# A minibinder for a carboxypeptidase regulatory-like domain-containing protein

The target was a carboxypeptidase regulatory-like domain-containing protein from unclassified Ignavibacteriota.

Target sequence: MEYKMKKITIIALVALMGLMSSYKVSEAQFFGVVLSLTGYVVDSDTKEPIAMRVEAFDNKGNRIYYGRTKSENDGYYFITGLKPGAKYTVKLSDNERYADKEEKISMPEVKEYEEIKRDFLVEDKVETAHPGK

Starting binder sequence: DEYTEEDFEQMMGIVIELANQLTAALIELEKNGGSDESLKKTAFILVRAIIRLLKLVRKKIKKLPNSEEAQKEIEQYLKIAKNIEKQLEAEFQN

A model of the two together, with the target as the first chain:
Amino acid sequence: MEYKMKKITIIALVALMGLMSSYKVSEAQFFGVVLSLTGYVVDSDTKEPIAMRVEAFDNKGNRIYYGRTKSENDGYYFITGLKPGAKYTVKLSDNERYADKEEKISMPEVKEYEEIKRDFLVEDKVETAHPGK
Amino acid sequence: DEYTEEDFEQMMGIVIELANQLTAALIELEKNGGSDESLKKTAFILVRAIIRLLKLVRKKIKKLPNSEEAQKEIEQYLKIAKNIEKQLEAEFQN
Repeated sequence: MEYKMKKITIIALVALMGLMSSYKVSEAQFFGVVLSLTGYVVDSDTKEPIAMRVEAFDNKGNRIYYGRTKSENDGYYFITGLKPGAKYTVKLSDNERYADKEEKISMPEVKEYEEIKRDFLVEDKVETAHPGK
Repeated sequence: DEYTEEDFEQMMGIVIELANQLTAALIELEKNGGSDESLKKTAFILVRAIIRLLKLVRKKIKKLPNSEEAQKEIEQYLKIAKNIEKQLEAEFQN
């Protein structure tokens, strides 16, 4: 049997794009494939979810994302608008108990949308100050 | 959290690009007779990413001045995107 996508589905998608195209997006760019980076910010030892500020920067230092994780959402983050093969810096900050963290992330060279899973393990400042260490 | 009109424009540009990729995936599925399970998964991932991003925009746009009209437009886009997800579930279901 030949499979056919219903015209109603395609028409709804075209209508959505048409409605959004009337909105002025002066910095809008068609990048080709877009990727997302997602995962959880957790304590490196206990794996408990940690609330932190999450920022992402492109290779020119421009901030392309910022937000905050929450314990109520298991430390979940979702960064999108990333290009295949590009490098980004992710910075975790603004928690009194946990050390700031900065990691460089290289996106894979792929030809279709993917969500790249990456958990960030953060270090408790109190545990690094153990007596006798 | 600081949310600017530039951030909003950037997020909407990404939504549009994800919608373009979803369209391309659906067209390719039709050409292949709808039997490509990887493309079906890609289509679901894309429509759900569009919905997640629109929900984030809805939450953040309230912080912009004079955003009432854009808020109404985002609600409309979100309604359409959720309907597309529902249609894909019906078409690709088991």

Every structure and binding outcome described here was predicted by computation, and none was measured.

## The second helix and the target's strands

In trial 1, the R52K variant was predicted to be a weaker binder than the starting design, which served as the baseline. Arg52, in the binder's second helix, had lain against target Phe78 and formed a salt bridge with target Glu115. With lysine, the complex could not be modelled reliably. Since the charge was preserved, the result suggested a role for arginine's flat guanidinium group, which can meet an aromatic ring and a carboxylate at once.

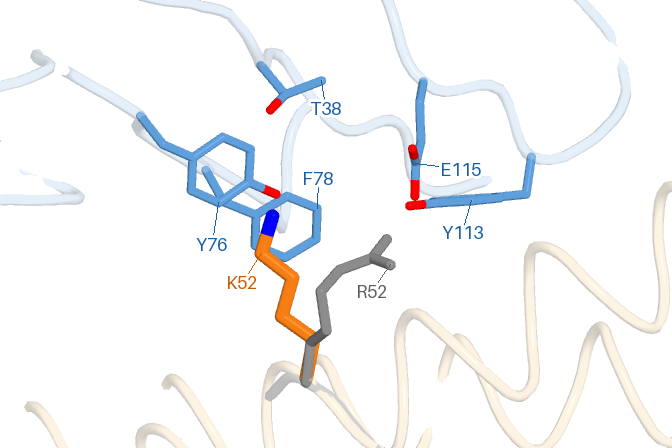
R52K is laid onto the baseline pose, with the old side chain gray, the new one orange, and target residues including Phe78 and Glu115 blue. Dashes in these pictures mark polar contacts in a single prediction; the text follows the consensus of the predictions, so the two can differ.

Relative to the baseline, R52N and L53F in trial 2 weakened the predicted association. Again, no dependable binding geometry emerged. Short, neutral asparagine could not reproduce the salt bridge to target Glu115, and phenylalanine may have crowded target Thr80, where binder Leu53 had rested. Either substitution could have been responsible.

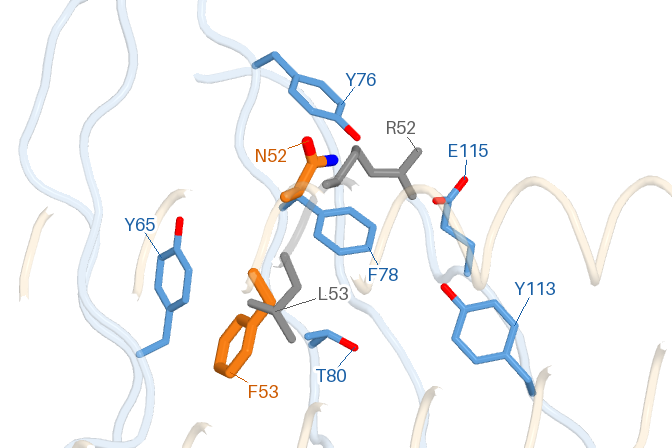
R52N and L53F are shown with target Phe78, Thr80 and Glu115.

Trial 3 paired A49G with I84F, and the variant's modelled hold on the target was looser than the baseline's. Binder Ala49, in the second helix, had touched target Tyr113, while binder Ile84, in the third, had fitted against Ala12 and Leu13 of a target helix. The variant's placement was uncertain. Glycine may have destabilized its helix, or the aromatic ring may have been too bulky between helices.

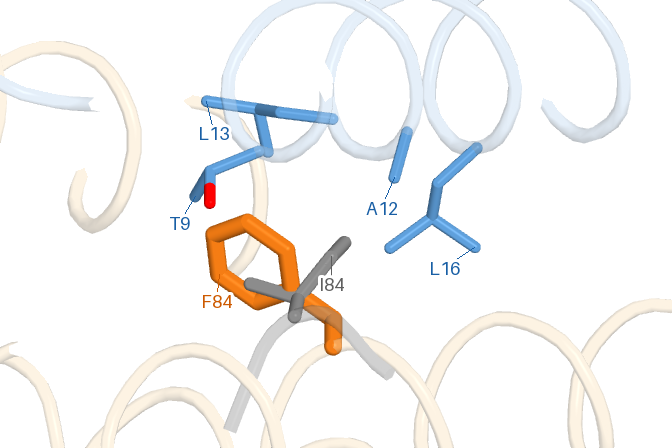
I84F is shown beside target Thr9, Ala12, Leu13 and Leu16.

## Along the first helix

Benchmarked against the baseline, the Q10R and I45L variant of trial 4 ranked higher for predicted binding and became the new baseline. In the binder's first helix, Gln10 had only grazed target Ile64. Arg10 lay against that residue and donated a hydrogen bond to the backbone of target Arg63. In the second helix, Leu45 kept isoleucine's contact with target Tyr113 but not with Glu115.

Elsewhere, binder Met11 reached target Tyr65 and binder Arg52 bonded to target Tyr76, while binder Gln76 left target Leu19. The new arginine's reach plausibly helped, although neither substitution was tested alone.

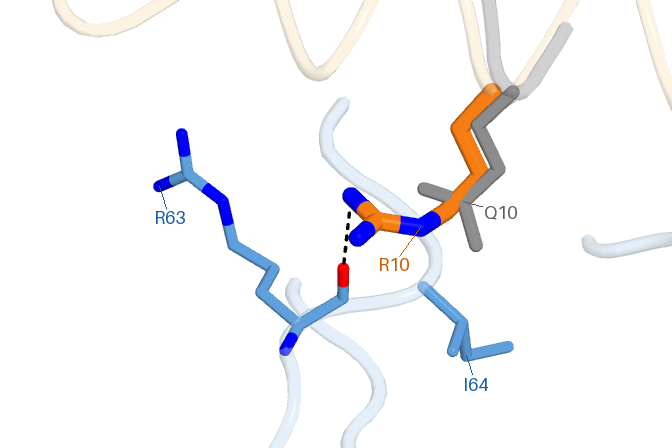
Q10R is shown with target Arg63 and Ile64.

Computationally, the binder carrying K31R in trial 5 bound comparably to the baseline, and the substitution was not retained. Neither side chain engaged the target consistently from this position late in the first helix, which probably explained the tolerance. A new contact between binder Ala49 and target Phe78 brought no evident benefit.

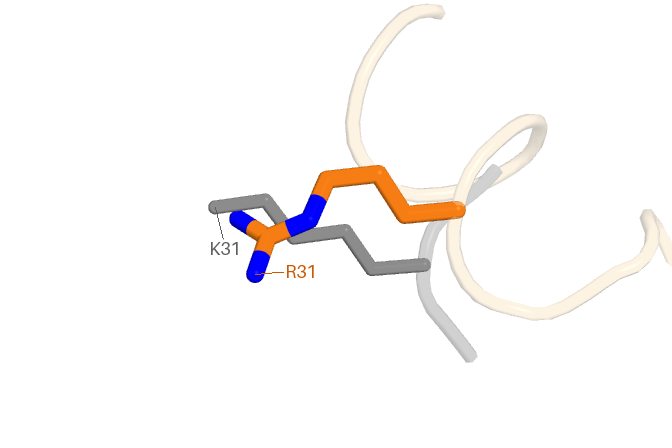
K31R is shown with no target residue near enough to be drawn.

In trial 6, the D7E variant was predicted to be about as effective a binder as the baseline. Asp7, in the binder's first helix, had formed a salt bridge with target Arg63, whereas the longer glutamate merely brushed target Tyr66. Binder Arg10 lost its hydrogen bond, binder Met11 and Ile14 lost some packing, and binder Gln87 settled against target Thr9. The contacts did not explain why these losses cost so little. Asp7 was kept.

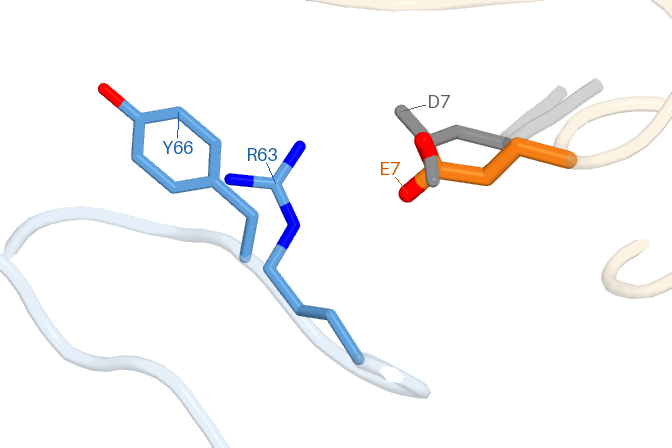
D7E is shown with target Arg63 and Tyr66.

Relative to the baseline, M12W and G34D in trial 7 weakened the modelled association. Binder Met12 had spanned target Met20 and Tyr23, but tryptophan met only Tyr23. In the loop after the first helix, aspartate lost Gly34's faint contact with target Tyr3. Among other changes, binder Met11 and Leu56 both parted from target Tyr65. Flexible methionine may have fitted better than a rigid indole, though the loop may also have needed its glycine.

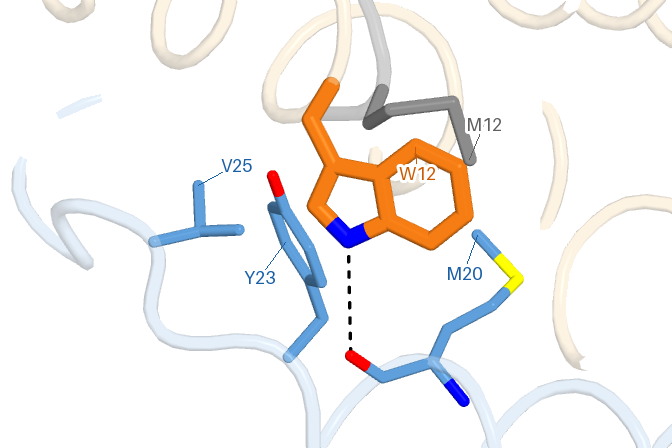
M12W is shown with target Met20, Tyr23 and Val25.

Judged against the baseline, the predicted hold of the Q21S and A49V variant in trial 8 was far looser. Binder Gln21 had extended from the first helix along target Gly32, Val33 and Val34, hydrogen-bonding to the Val34 backbone. Binder Ala49 had sat just within reach of target Phe78 and Tyr113. The variant could not be placed with any assurance. Serine was probably too short to reach the target loop, and branched valine may have fitted poorly, but the effects were not separated.

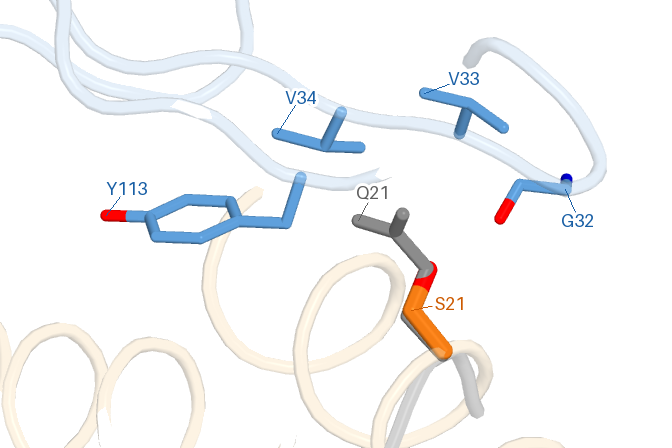
Q21S is laid onto the baseline pose beside target Gly32, Val33, Val34 and Tyr113.

## Nonpolar positions on the third and first helices

The F92M variant of trial 9 ranked lower than the baseline for predicted binding. Binder Phe92, near the end of the third helix, had touched target Tyr3 and Met5 in the starting design, but had no persistent partner in this baseline. Methionine found none either, and some packing was even gained elsewhere. The contacts left the decline unexplained.

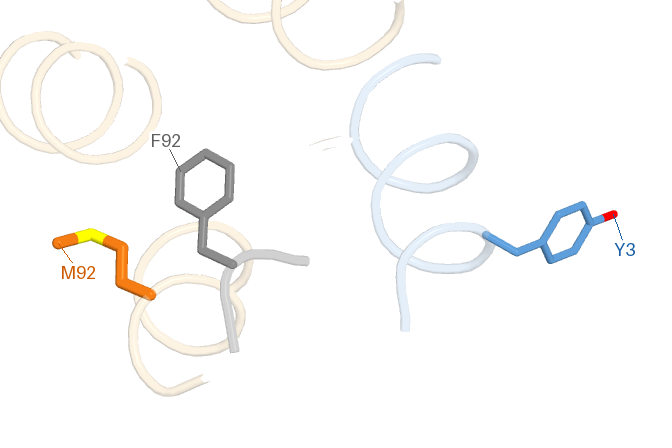
F92M is shown with target Tyr3.

Computationally, the binder carrying L18K in trial 10 bound very unfavorably compared with the baseline. Leu18, midway along the binder's first helix, had nestled against target Val34 and Tyr113, and the lysine variant yielded no trustworthy complex. The likely cause was the cost of stripping water from a charged amine to set it against nonpolar surfaces.

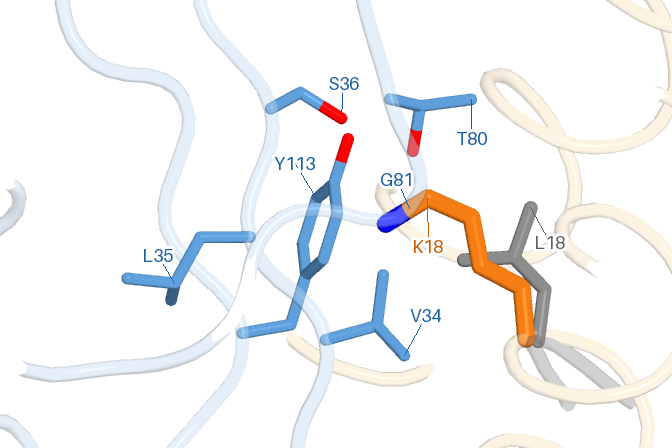
L18K is laid onto the baseline pose among target residues including Val34 and Tyr113.

## The amino terminus and the adjoining helix

In trial 11, the D1S and G13Q variant was predicted to be a stronger binder than the baseline, and replaced it. Binder Ser1 preserved the hydrogen bond that Asp1 had made from its backbone to target Tyr66, and added one to target Arg63. In the first helix, Gly13 had skimmed target Val25, while Gln13 had no lasting partner.

The binder also shifted, bringing its Ala49 onto target Phe78 and giving up some packing with target Met20 and Tyr23. Serine's hydrogen bond or glutamine's greater helix propensity could have accounted for the gain.

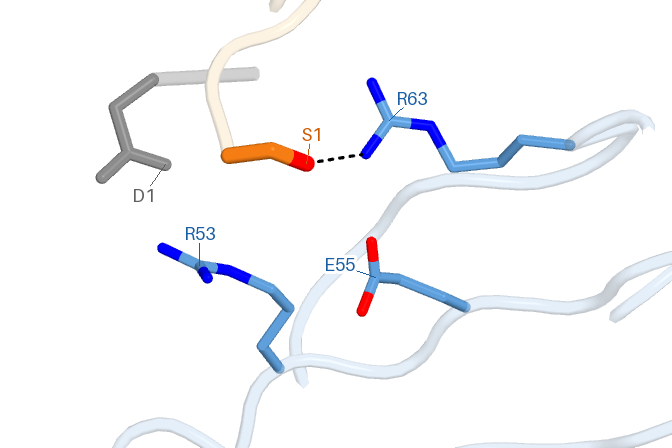
D1S is shown with the earlier binder laid onto the new pose, near target Arg53, Glu55 and Arg63.

Relative to this baseline, Q13N and N20S in trial 12 weakened the predicted association. Binder Asn13 made only glancing contact with target Lys24, and Ser20 rested on target Phe31, whereas Asn20 had grazed target Leu16. The binder moved, and its Ser1 and Lys60 both lost contact with target Tyr66. Those distant losses may have outweighed the local gains from the shorter side chains.

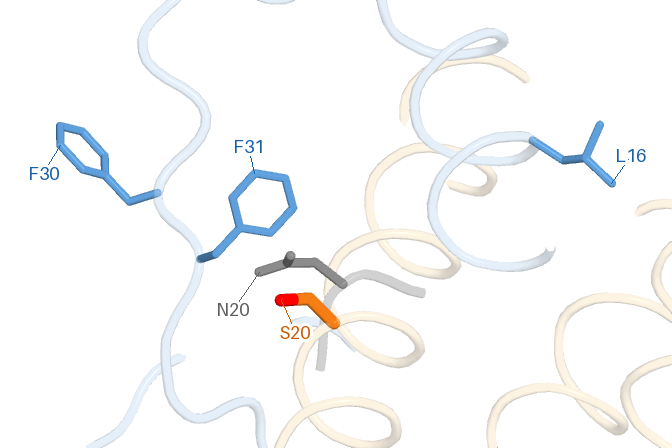
N20S is shown with target Leu16, Phe30 and Phe31.

Trial 13 combined F8M with R10Y, and the modelled hold was far looser than the baseline's. Neither residue at binder position 8 made a sustained contact. Binder Arg10 had lain against target Asn62 and bonded to the backbone of target Arg63, but tyrosine only brushed target Ile64 and Gly81. The repositioned binder gained packing around target Met20, while its Ser1 lost target Arg63 and its Met11 lost target Tyr65. The contacts pointed toward the missing arginine, although F8M could have contributed.

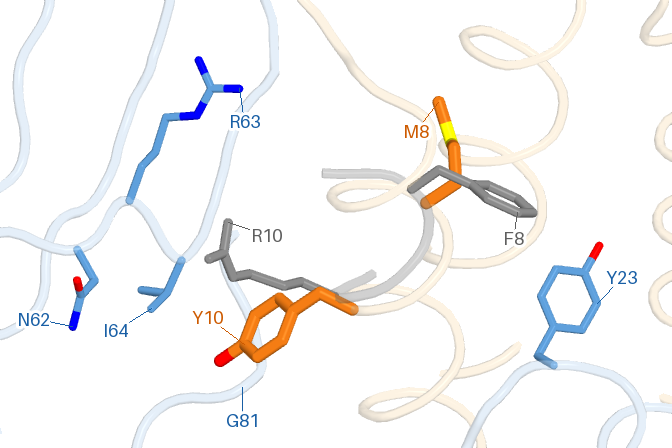
R10Y and F8M are shown with target Tyr23, Asn62, Arg63, Ile64 and Gly81.

Benchmarked against the baseline, the T23V variant of trial 14 ranked about equally for predicted binding and was not carried forward. Binder Thr23 had scarcely reached target Leu16. Valine, with a methyl in place of the hydroxyl, sat against target Leu13, and binder Ile16 and Glu91 gained contacts with target Met20 and Ile8, respectively. Extra packing along this target helix apparently added little.

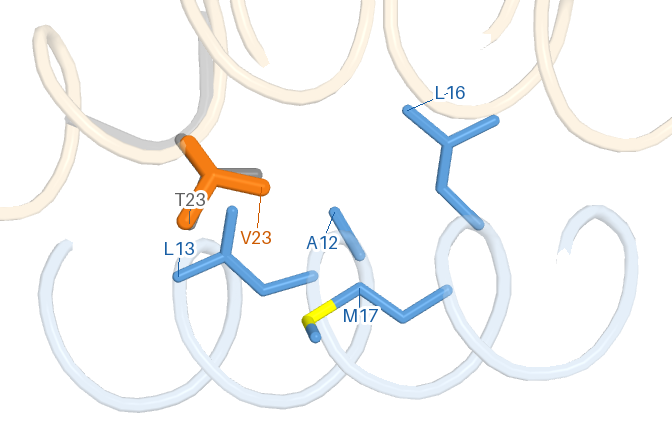
T23V is shown with target Ala12, Leu13, Leu16 and Met17.

Computationally, the binder carrying S1H in trial 15 bound far less favorably than the baseline. Binder Ser1's hydrogen bonds to target Arg63 and Tyr66 gave way to marginal contacts with those residues and with target Arg53 and Glu55, and the binder shifted. The imidazole ring may have been too large to preserve the bonding geometry at this polar patch.

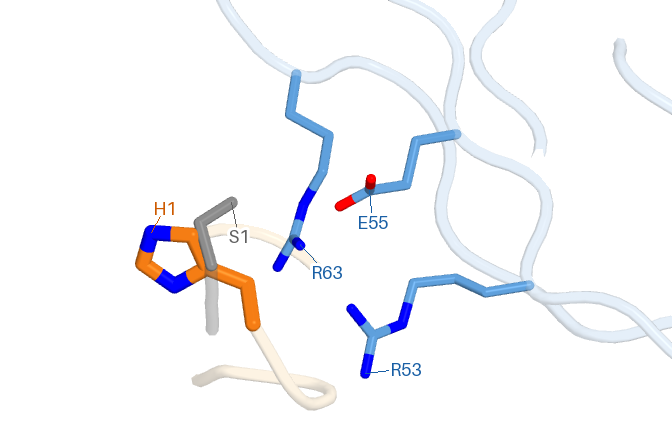
S1H is shown with target Arg53, Glu55 and Arg63.

## The target's loops and the strand around Tyr65

In trial 16, the E17Q and T42Q variant was predicted to be a stronger binder than the baseline, and both substitutions were kept. Glu17, in the binder's first helix, had formed a salt bridge with target Lys83. Gln17 instead lay against target Gln29 and Val34 and hydrogen-bonded to the Gln29 backbone. In the second helix, Thr42 had hardly reached target Glu112 and Tyr113, whereas the longer Gln42 met both and bonded to the Tyr113 backbone.

As the binder shifted, its Gln13 engaged target Val25 and the Lys24 backbone, its Met12 regained target Met20, and its Ser1 lost the bond to target Arg63. Glutamine can both donate and accept hydrogen bonds, which probably suited the available backbone groups, but neither substitution could be credited alone.

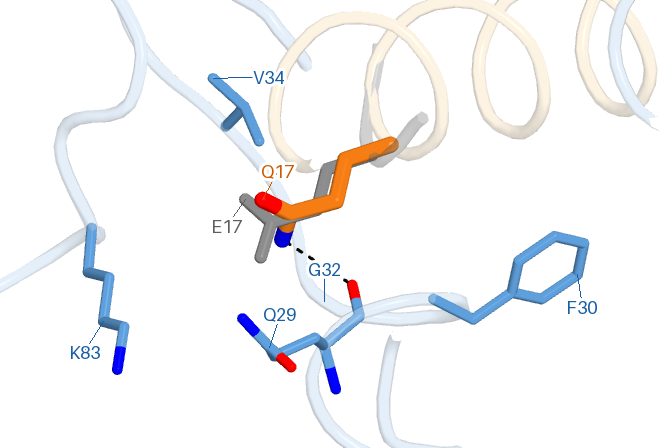
E17Q is shown with target residues including Gln29, Val34 and Lys83.

Relative to that baseline, L56H in trial 17 strengthened the predicted association and was retained. Leu56, in the binder's second helix, had rested on target Tyr65. Histidine kept this contact and added a hydrogen bond to the backbone of target Tyr66. Binder Ile16 gained target Tyr23, binder Ala49 exchanged target Phe78 for Tyr113, and binder Met11 left target Tyr65 and Tyr66. The benefit plausibly came from a ring able to pack and hydrogen-bond on the same strand.

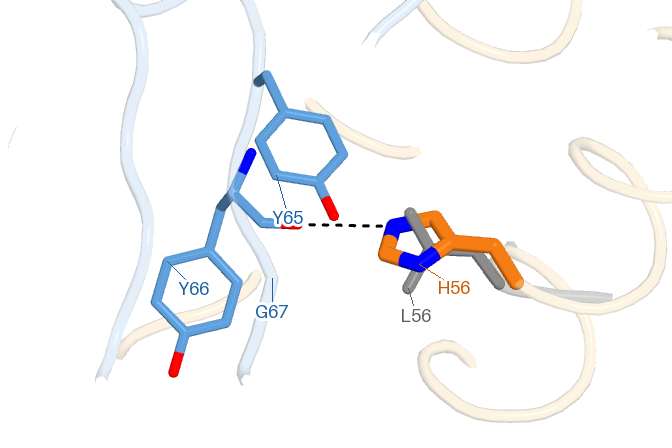
L56H is shown with target Tyr65, Tyr66 and Gly67.

## The interface as a whole

The best design came from trial 17 and carried D1S, Q10R, G13Q, E17Q, T42Q, I45L and L56H. It ranked far above the starting design for predicted binding, and its interface was modelled with confidence.

Final binder sequence: SEYTEEDFERMMQIVIQLANQLTAALIELEKNGGSDESLKKQAFLLVRAIIRLLKHVRKKIKKLPNSEEAQKEIEQYLKIAKNIEKQLEAEFQN

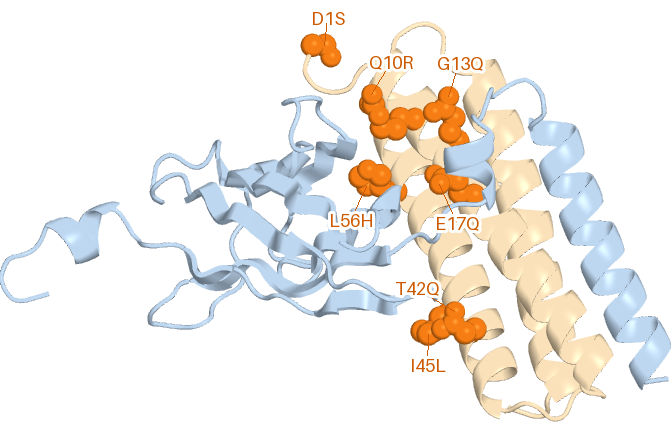
The final complex is shown with the target pale blue, the binder pale orange, and the side chains that differ from the start as orange spheres.

The predictions favored a nonpolar anchor at binder position 18, where leucine met target Val34 and Tyr113, and arginine at position 52, which engaged target Tyr76, Phe78 and Glu115. Binder Met12, Leu22, Tyr77, Ile80 and Ile84 helped cover the hydrophobic target helix from Ala12 to Met20.

Around this packing, the favored designs offered side chains that could hydrogen-bond to the target's backbone: arginine at binder position 10, glutamine at 13, 17 and 42, and histidine at 56. Only the histidine's benefit was isolated. They also kept a small polar residue at position 1, glutamine at 21, alanine at 49 and phenylalanine at 92.

The predictions most clearly disfavored lysine at binder position 18 and histidine at position 1, followed by lysine at 52 and methionine at 92. New aromatic residues at 10, 12, 53 and 84 appeared only in poorer variants, though always alongside another substitution. Overall, the predictions favored preserving the nonpolar fit while adding polar groups with enough reach to meet the target's backbone.